# Side-chain swaps in a minibinder against RidA

The target, the enamine deaminase RidA from Gammaproteobacteria: MKKQKIYSGAPWEKTVSYCRAIRVGDHIFVSGTTSINESGEIIGIGDVYQQAKFIFNKIENVLHELDSSLEDIVRTRTFITDMNNFEGFSKAHGECFSGIDPAATCVEVSGFVDKNLLIEIEVDAIIM

The starting design, a minibinder of 91 residues: DRRQQFRFNFRDDGREYRVVVRVRGDSDVSASASIDGDTITADVRSSSGDSVRAEVSAEDLRNNQFSKSKRFRLRLPGSNDRVIVDVILLN

Backbone model:
């Protein structure tokens, strides 16, 4: 089975040896995604809802590169730094996946590489 | 089952669109996609003459707050082959 990898050009991809997303047959795995834009800026500082929306836009763009879409997402895993942010995350997730209803996890973690990052999301997709 | 996929890329008013058509079933099919004014259309036709069409407003796609693509789940009349059409705004 052929592996198709997408790289965003983020500096750590080469150093840590990981890709933005990988497709194997009909299965797609998208690496953990934060609200860091192409310029290295964090979008939505202090606002988990805005960070999540930006993250879902980034994930959607990657899926489109692989001839897939949000409709193919079957699993989301979400990591937040403060469970008080659950409501903002859940609003963004509910809006994005209405009618898609992936299997989902959200758990609290102690933090990310930058203290202004409130949320990180990874997804799995299956092309149907 | 037989799997067929078609991919169409086109530009309109400085924006790039992609239509991906996936068909599962035994029919021989052809597909086409175009934009005329604000309407993006995808057509899928079997060799027997059965057909289905998907249409979406490019403006509606551009203005969607939550997604830059739309999926249609269709069936060819007669054969009942499964047709999935994804209309994607790439930029």
């Amino acid at each position: 089975m052929k592996k198709q990898k997408i790289y965003s050009g983020a500096p750590w991809e080469k150093t840590v040896s990981y890709c933005r997303a990988i497709r194997v047959g009909d299965h797609i795995f998208v690496s953990g995604t934060t609200s860091i834009n192409e310029s290295g800026e964090i979008i939505g500082i202090g606002d988990v809802y805005q960070q999540a929306k930006f993250i879902f836009n980034k994930i959607e763009n990657v899926l489109h590169e692989l001839d897939s879409s949000l409709e193919d997402i079957v699993r989301t895993r979400t990591f937040i730094t403060d469970m008080n942010n659950f409501e903002g995350f859940s609003k963004a997730h509910g809006e994005c996946f209405s009618g898609i209803d992936p299997a989902a996890t959200c758990v609290e973690v102690s933090g990310f590489v930058d203290k202004n990052l409130l949320i990180e999301i990874e997804v799995d997709a299956i092309i149907m | 089952d037989r799997r067929q996929q078609f991919r169409f890329n086109f530009r309109d008013d400085g924006r790039e669109y992609r239509v991906v058509v996936r068909v599962r079933g035994d029919s021989d099919v052809s597909a086409s996609a175009s934009i005329d004014g604000d309407t993006i259309t995808a057509d899928v036709r079997s060799s027997s003459g059965d057909s289905v069409r998907a249409e979406v407003s490019a403006e509606d796609l551009r203005n969607n707050q939550f997604s830059k693509s739309k999926r249609f789940r269709l069936r060819l009349p007669g054969s009942n082959d499964r047709v999935i059409v994804d209309v994607i705004l790439l930029n």

The site on the target takes in the helical residues E60, H64, E71, D72 and E95, the loop running from D67 to S69, and D26, I127 and M128. It is rich in acidic side chains, and the binder faces it with several strands and a loop that carry many arginines.

All structures and binding effects here come from a model, and none should be taken as a laboratory finding. Each variant is built from the incumbent, the best design so far, and compared with it.

## Variant 1: Q65P

The binder's loop residue Q65 only grazes the target's K53. What happens when it becomes proline?

Result: The swap is predicted to be neutral, and the starting design stays the incumbent. P65 brushes K53 just as lightly. This position seems to contribute little, and the loop appears to tolerate proline's restricted backbone.

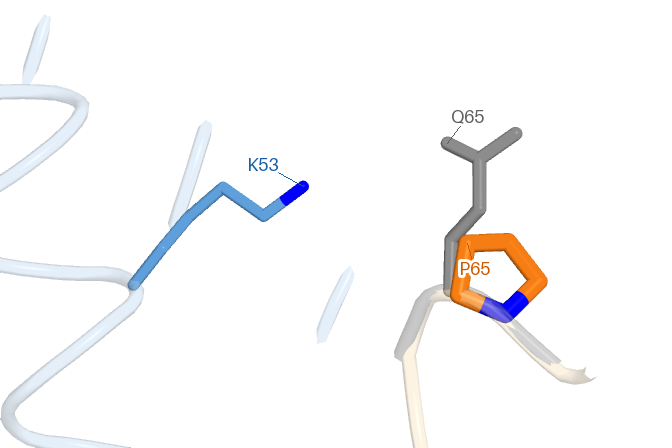
Q65P beside the target's K53, with the old side chain in gray, the new one in orange and the target in blue. Throughout, dashed lines are the polar contacts of just the one model drawn; the discussion ignores those that don't recur across predictions.

## Variant 2: R24Q and I88T

The binder's R24 forms a salt bridge with the target's D26, and its I88 rests against the target's H64. How do glutamine and threonine fare in their places?

Result: The variant underperforms badly in silico, and the model cannot place it on the target with confidence. One swap removes a positive charge, while the other makes a nonpolar side chain smaller and more polar. Either or both could be responsible.

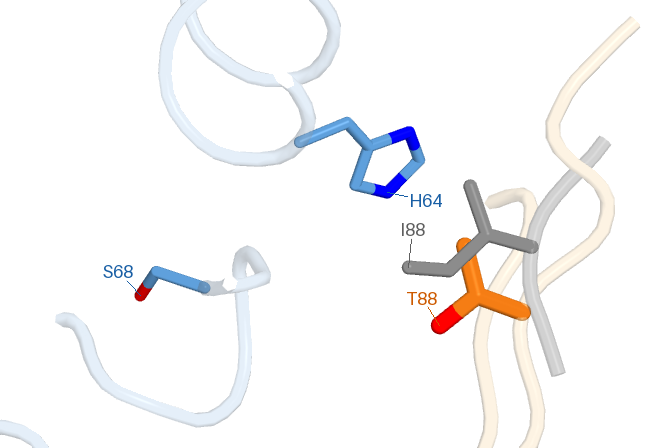
I88T with the target's H64 and S68.

## Variant 3: Q5R and R82P

The binder's Q5 lies at the fringe of the target's D67, and its R82 hydrogen-bonds to the backbone of the target's M128. What follows from arginine at 5 and proline at 82?

Result: Computed binding goes down. R5 sits near the target's R23, a like charge, and P82 keeps no lasting contact with the target. Repulsion, the lost hydrogen bond and a proline within a strand are all plausible costs that this pair cannot separate.

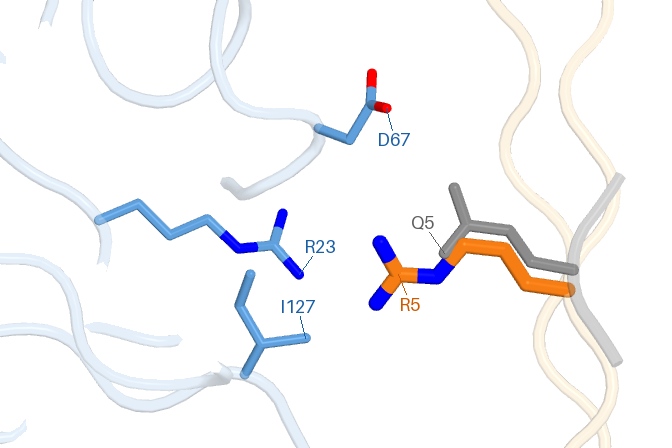
Q5R with the target's R23, D67 and I127.

## Variant 4: R7F and R18P

The binder's R7 and R18 both form salt bridges with the target's D67, and R18 also hydrogen-bonds to the backbone of the target's H64. What do phenylalanine and proline do here?

Result: The modelled interface deteriorates sharply, leaving no reliable binding arrangement. Neither new residue can pair with a carboxylate, and proline may also disturb its strand. How the damage divides between them is unknown.

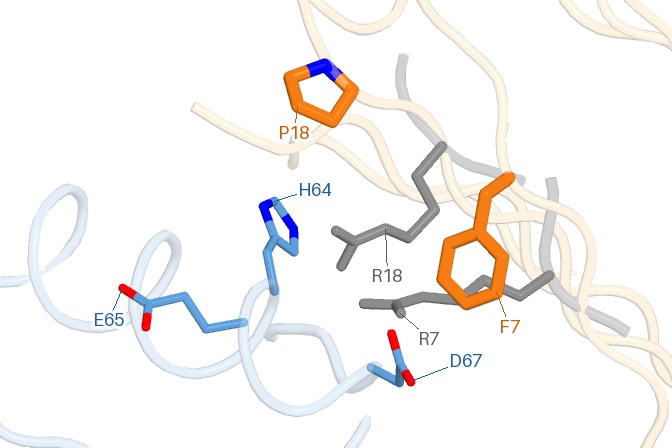
R18P and R7F, with the variant laid onto the earlier design's pose, near the target's H64, E65 and D67.

## Variant 5: Q5F and I88F

The binder's Q5 makes only glancing contact with the target's D67, while its I88 leans on the target's H64. What if both become phenylalanine?

Result: This variant outperforms the incumbent in silico and replaces it. F5 lies against D67, and F88 covers the target's H64, D67 and S68. The binder's K68 also settles against the target's E60. The broad rings probably fill space that the earlier side chains leave open, though neither can be credited alone.

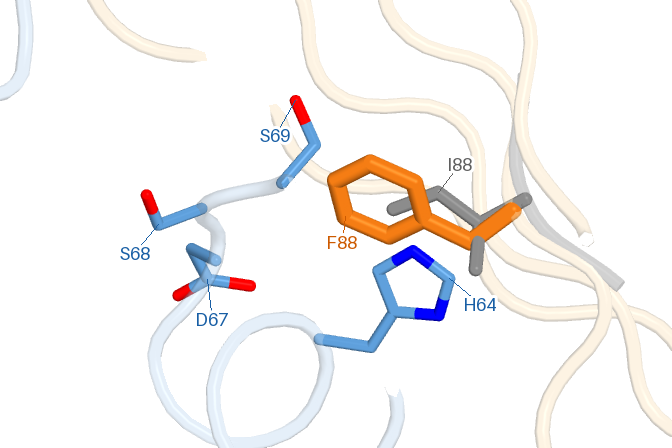
I88F with the target's H64, D67, S68 and S69.

## Variant 6: R18T and F88I

The binder's R18 ties into the target's D67 and the H64 backbone, and its F88 spans the target's H64, D67 and S68. How does threonine at 18 fare alongside a return to isoleucine at 88?

Result: The variant is less likely to bind, by the model. T18 has no persistent partner, and I88 reaches only H64. The binder's V20 also loses its contact with D67, and its K68 no longer nestles against the target's E60. Both new side chains are smaller, so lost reach at either position could contribute.

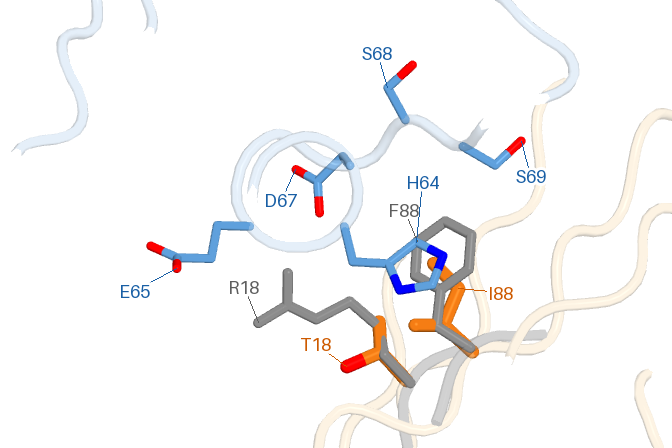
F88I and R18T with the target's H64, E65, D67, S68 and S69.

## Variant 7: R7H

The binder's R7 pairs with the target's D67 through a salt bridge. What is the effect of histidine here?

Result: The swap is predicted to be strongly deleterious, and no dependable complex emerges. Histidine is shorter than arginine and mostly uncharged at neutral pH, so it probably cannot sustain the bridge. As the only change, it points to R7 as an anchor.

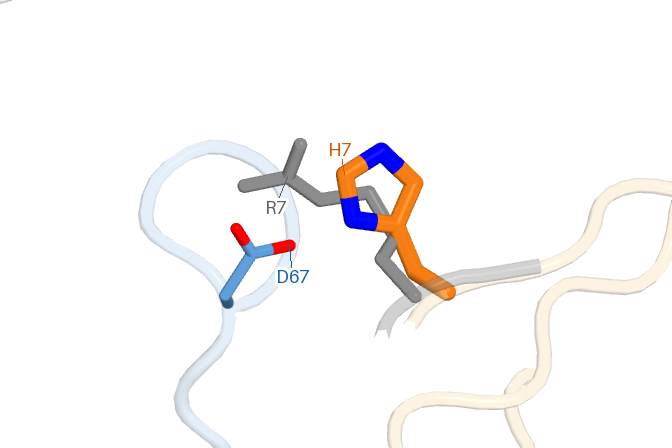
R7H with the target's D67.

## Variant 8: R71H

The binder's R71 lies along the target's E71 and forms a salt bridge with the target's D72. How does histidine do at this position?

Result: Computed binding falls steeply, and the model is unsure where the binder sits. These neighbouring acids likely call for a long, positive side chain that can run past one and pair with the other.

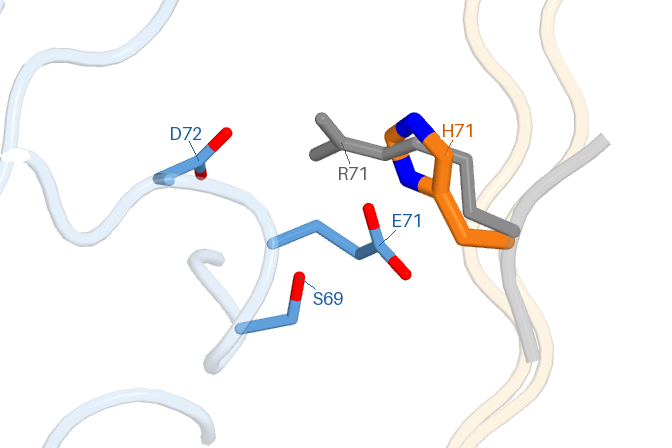
R71H with the target's S69, E71 and D72.

## Variant 9: R18K

The binder's R18 engages the target's D67 side chain and H64 backbone. What changes with lysine?

Result: Computed binding holds about level, so the incumbent stays. K18 makes the same salt bridge and hydrogen bond, which suggests that a positive group on a long, flexible chain suffices. The binder's R24 also regains its bridge to the target's D26, absent in the incumbent, without any clear overall benefit.

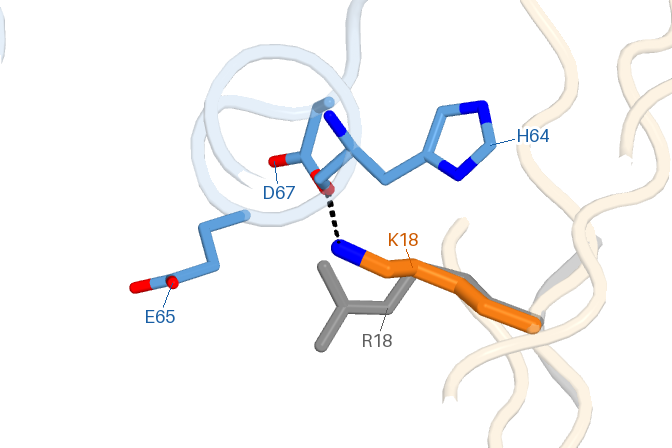
R18K with the target's H64, E65 and D67.

## Variant 10: F66I

In the binder's loop, F66 rests on the target's E95. What happens when the ring gives way to isoleucine?

Result: The modelled interface improves, and this variant becomes the incumbent. I66 touches both E95 and the target's C96, although the binder's K68 stops pressing against the target's E60. A compact, branched side chain may fit this helical surface more closely than a flat ring.

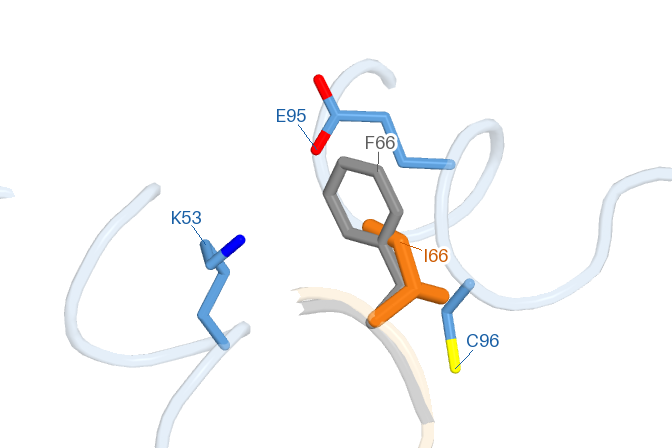
F66I with the target's K53, E95 and C96.

## Variant 11: L90N

Near the binder's C-terminus, L90 sits against the target's H64. How does asparagine compare?

Result: The variant performs much like the incumbent in silico and is not carried forward. N90 hydrogen-bonds to H64, apparently an even trade for leucine's nonpolar contact.

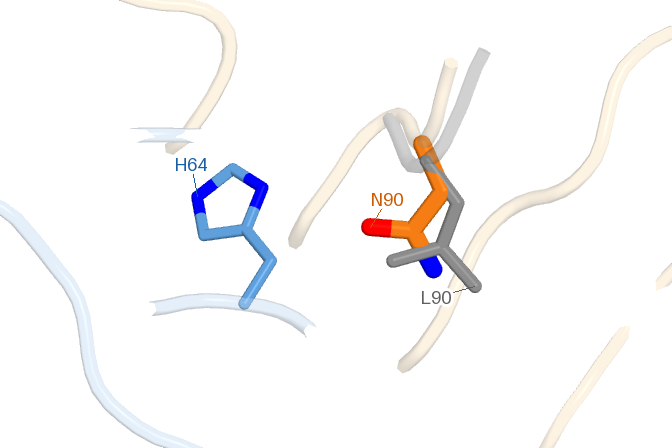
L90N with the target's H64.

## Variant 12: F88Y

In the incumbent, the binder's F88 lies across the target's H64, D67, S68 and S69. What does tyrosine's added hydroxyl do?

Result: The change is predicted to be deleterious. Y88 keeps H64 and D67 but loses both serines. The hydroxyl may be hard to accommodate, shifting the ring away from that end of the target's loop.

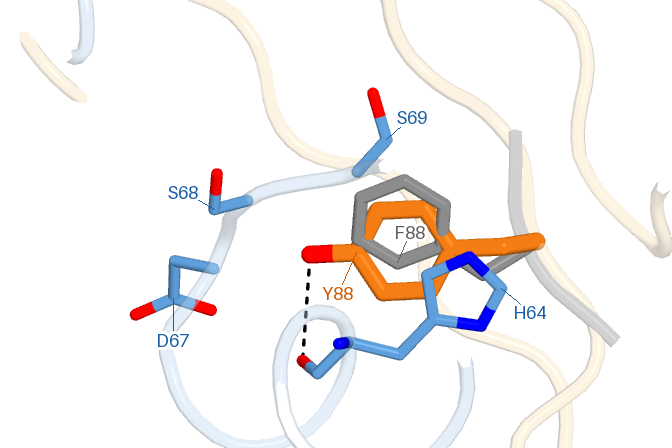
F88Y with the target's H64, D67, S68 and S69.

## Variant 13: F5Y and D86N

The binder's F5 sits against the target's D67, and its D86 just brushes the target's S69. How do tyrosine and asparagine fare?

Result: By the model, this variant is far less likely to bind, and its placement is uncertain. Both swaps are chemically modest, adding a hydroxyl and removing a charge. The earlier contacts do not explain so large a drop or show which swap causes it.

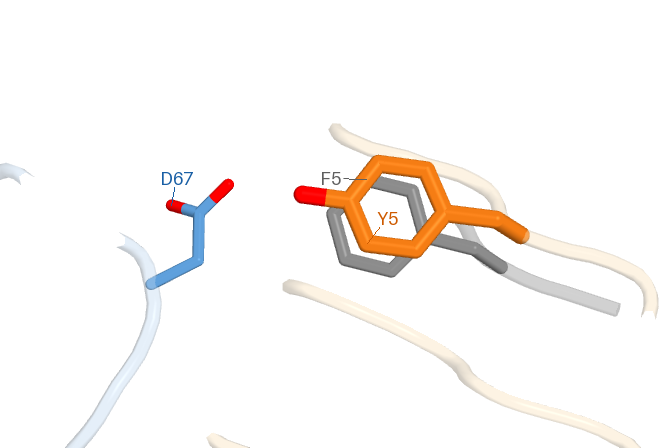
F5Y with the target's D67.

## Variant 14: R75E

The binder's R75 sits on a strand and has no regular partner on the target. What comes of reversing its charge?

Result: The reversal is neutral in the model, and the incumbent is kept. E75 likewise stays clear of the target. Positive charge seems to matter where it meets a specific acid, more than as a general property of the binder.

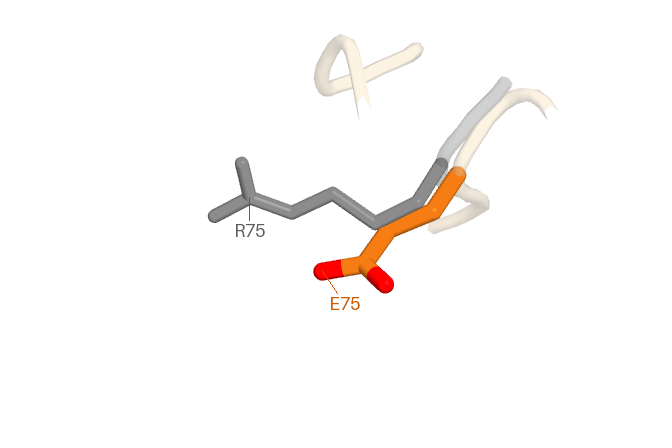
R75E, with no target residue close enough to be drawn.

## Variant 15: V20I

The binder's V20 is in contact with the target's D67. What difference does the slightly larger isoleucine make?

Result: The modelled interface is essentially unchanged, and valine stays. I20 meets D67 too and finds no new partner, so the extra carbon appears to fit without adding anything useful.

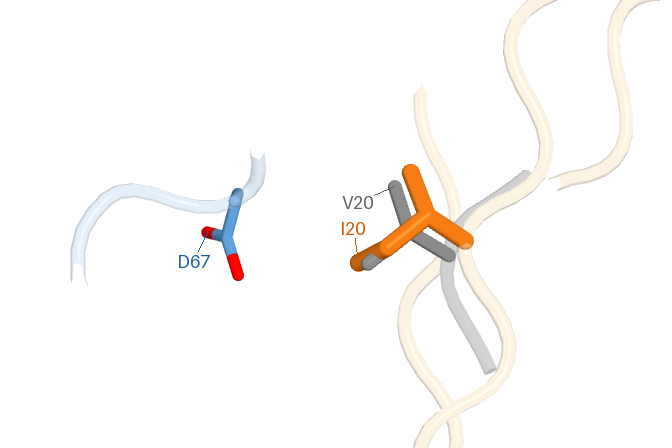
V20I with the target's D67.

## Variant 16: F88Q

The ring of the binder's F88 covers the target's H64 and the stretch from D67 to S69. What happens with glutamine instead?

Result: The variant falls far behind the incumbent in silico, with no trustworthy docked structure. Although this target patch is polar, a flexible amide apparently cannot replace a broad, nonpolar face. Together with the tyrosine result, this suggests that both shape and low polarity count.

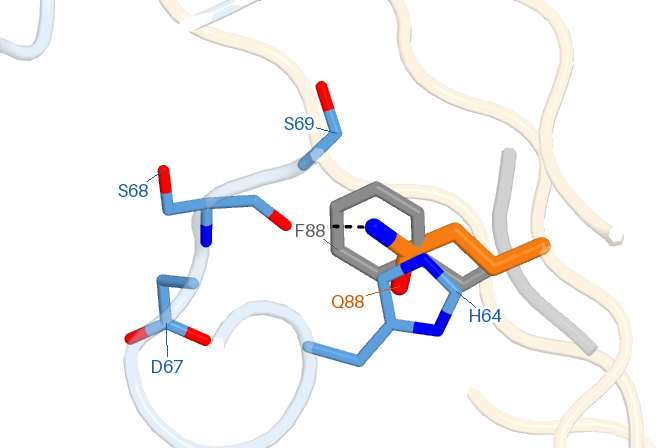
F88Q with the target's H64, D67, S68 and S69.

## Variant 17: R18W

The binder's R18 supplies a salt bridge to the target's D67 and a hydrogen bond to the target's H64 backbone. How does tryptophan fare?

Result: Computed binding declines. W18 only skims the target's H64, E65 and D67, and the binder's V20 loses touch with D67. Bulk seems a poor substitute for the charged tip that arginine and lysine share.

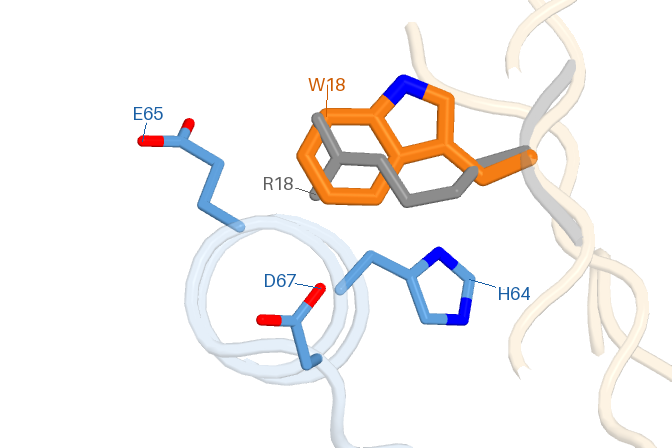
R18W with the target's H64, E65 and D67.

## Variant 18: L90M

The binder's L90 leans against the target's H64. What is the effect of methionine?

Result: The swap is predicted to be beneficial, and the variant takes over as incumbent. M90 contacts both H64 and the target's E65, while the backbone of the binder's L89 gains a hydrogen bond to H64. The longer, unbranched chain probably reaches farther along the helix than leucine or asparagine and may let the strand end settle closer.

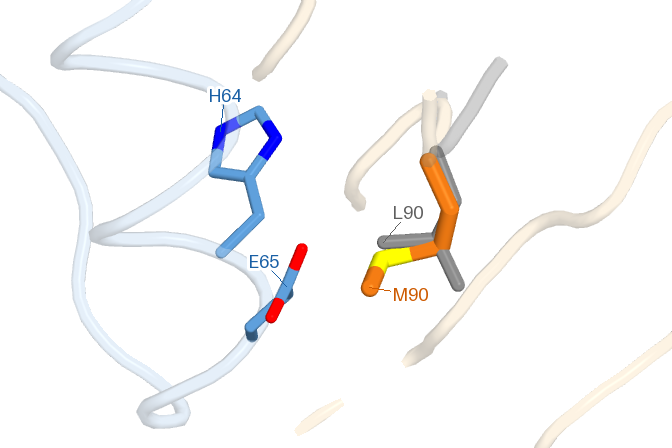
L90M with the target's H64 and E65.

## Variant 19: R18L

The binder's R18 still links the target's D67 and H64 backbone. What follows when it becomes leucine?

Result: The modelled interface deteriorates greatly. L18 makes only faint contact with H64 and D67, with neither the salt bridge nor the hydrogen bond. Their loss is the likely cause, though the contacts do not explain why leucine fares so much worse against its incumbent than tryptophan does.

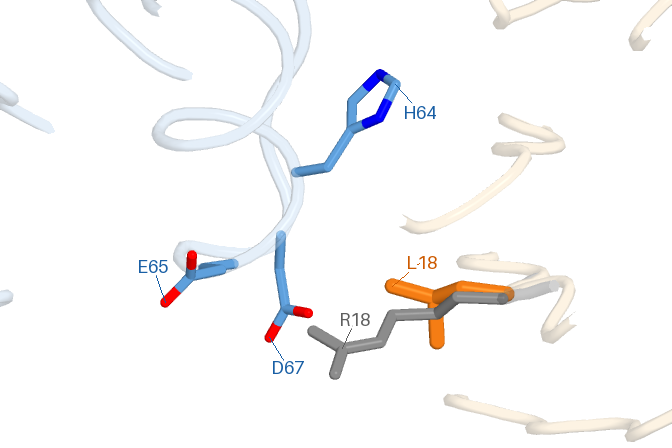
R18L with the target's H64, E65 and D67.

## The final design

The best design overall is variant 18, which carries Q5F, F66I, I88F and L90M. It far outperforms the starting design in silico, and the model is confident in its interface.

Its sequence: DRRQFFRFNFRDDGREYRVVVRVRGDSDVSASASIDGDTITADVRSSSGDSVRAEVSAEDLRNNQISKSKRFRLRLPGSNDRVIVDVFLMN

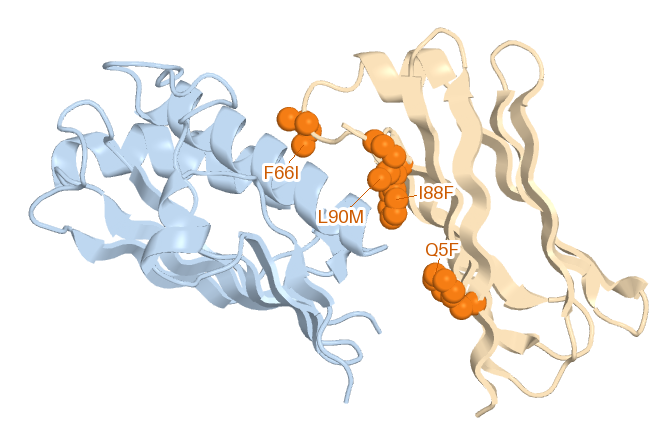
The whole final complex, with the target in pale blue, the binder in pale orange and the side chains that differ from the start as orange spheres.

## What this target wants from a binder

The predictions favor long, positive side chains aimed at particular acids. The binder's R7 and R18 pair with the target's D67, and its R71 pairs with the target's D72. Lysine serves about as well as arginine at 18. Further binder-to-target contacts persist but are not tested singly: R3 with D26, R73 with E71, S67 and the K68 backbone with E60, R22 with I127 and the D67 backbone, and R82 with the M128 backbone.

Around these, the model favors well-fitted nonpolar side chains. Phenylalanine at binder position 88 covers the target's H64 and the adjoining loop, while F5 and V20 flank the target's D67, although F5 is never assessed alone. Isoleucine at 66 suits the target's E95 and C96, and methionine at 90 suits its H64 and E65. Binder positions 65, 75 and 20 tolerate the swaps tried.

The predictions argue against histidine at binder positions 7 or 71, uncharged residues at 18, and tyrosine or glutamine at 88. Positive charge beside the target's R23 and proline within the binder's strands also merit caution, though the evidence for each comes only from paired swaps.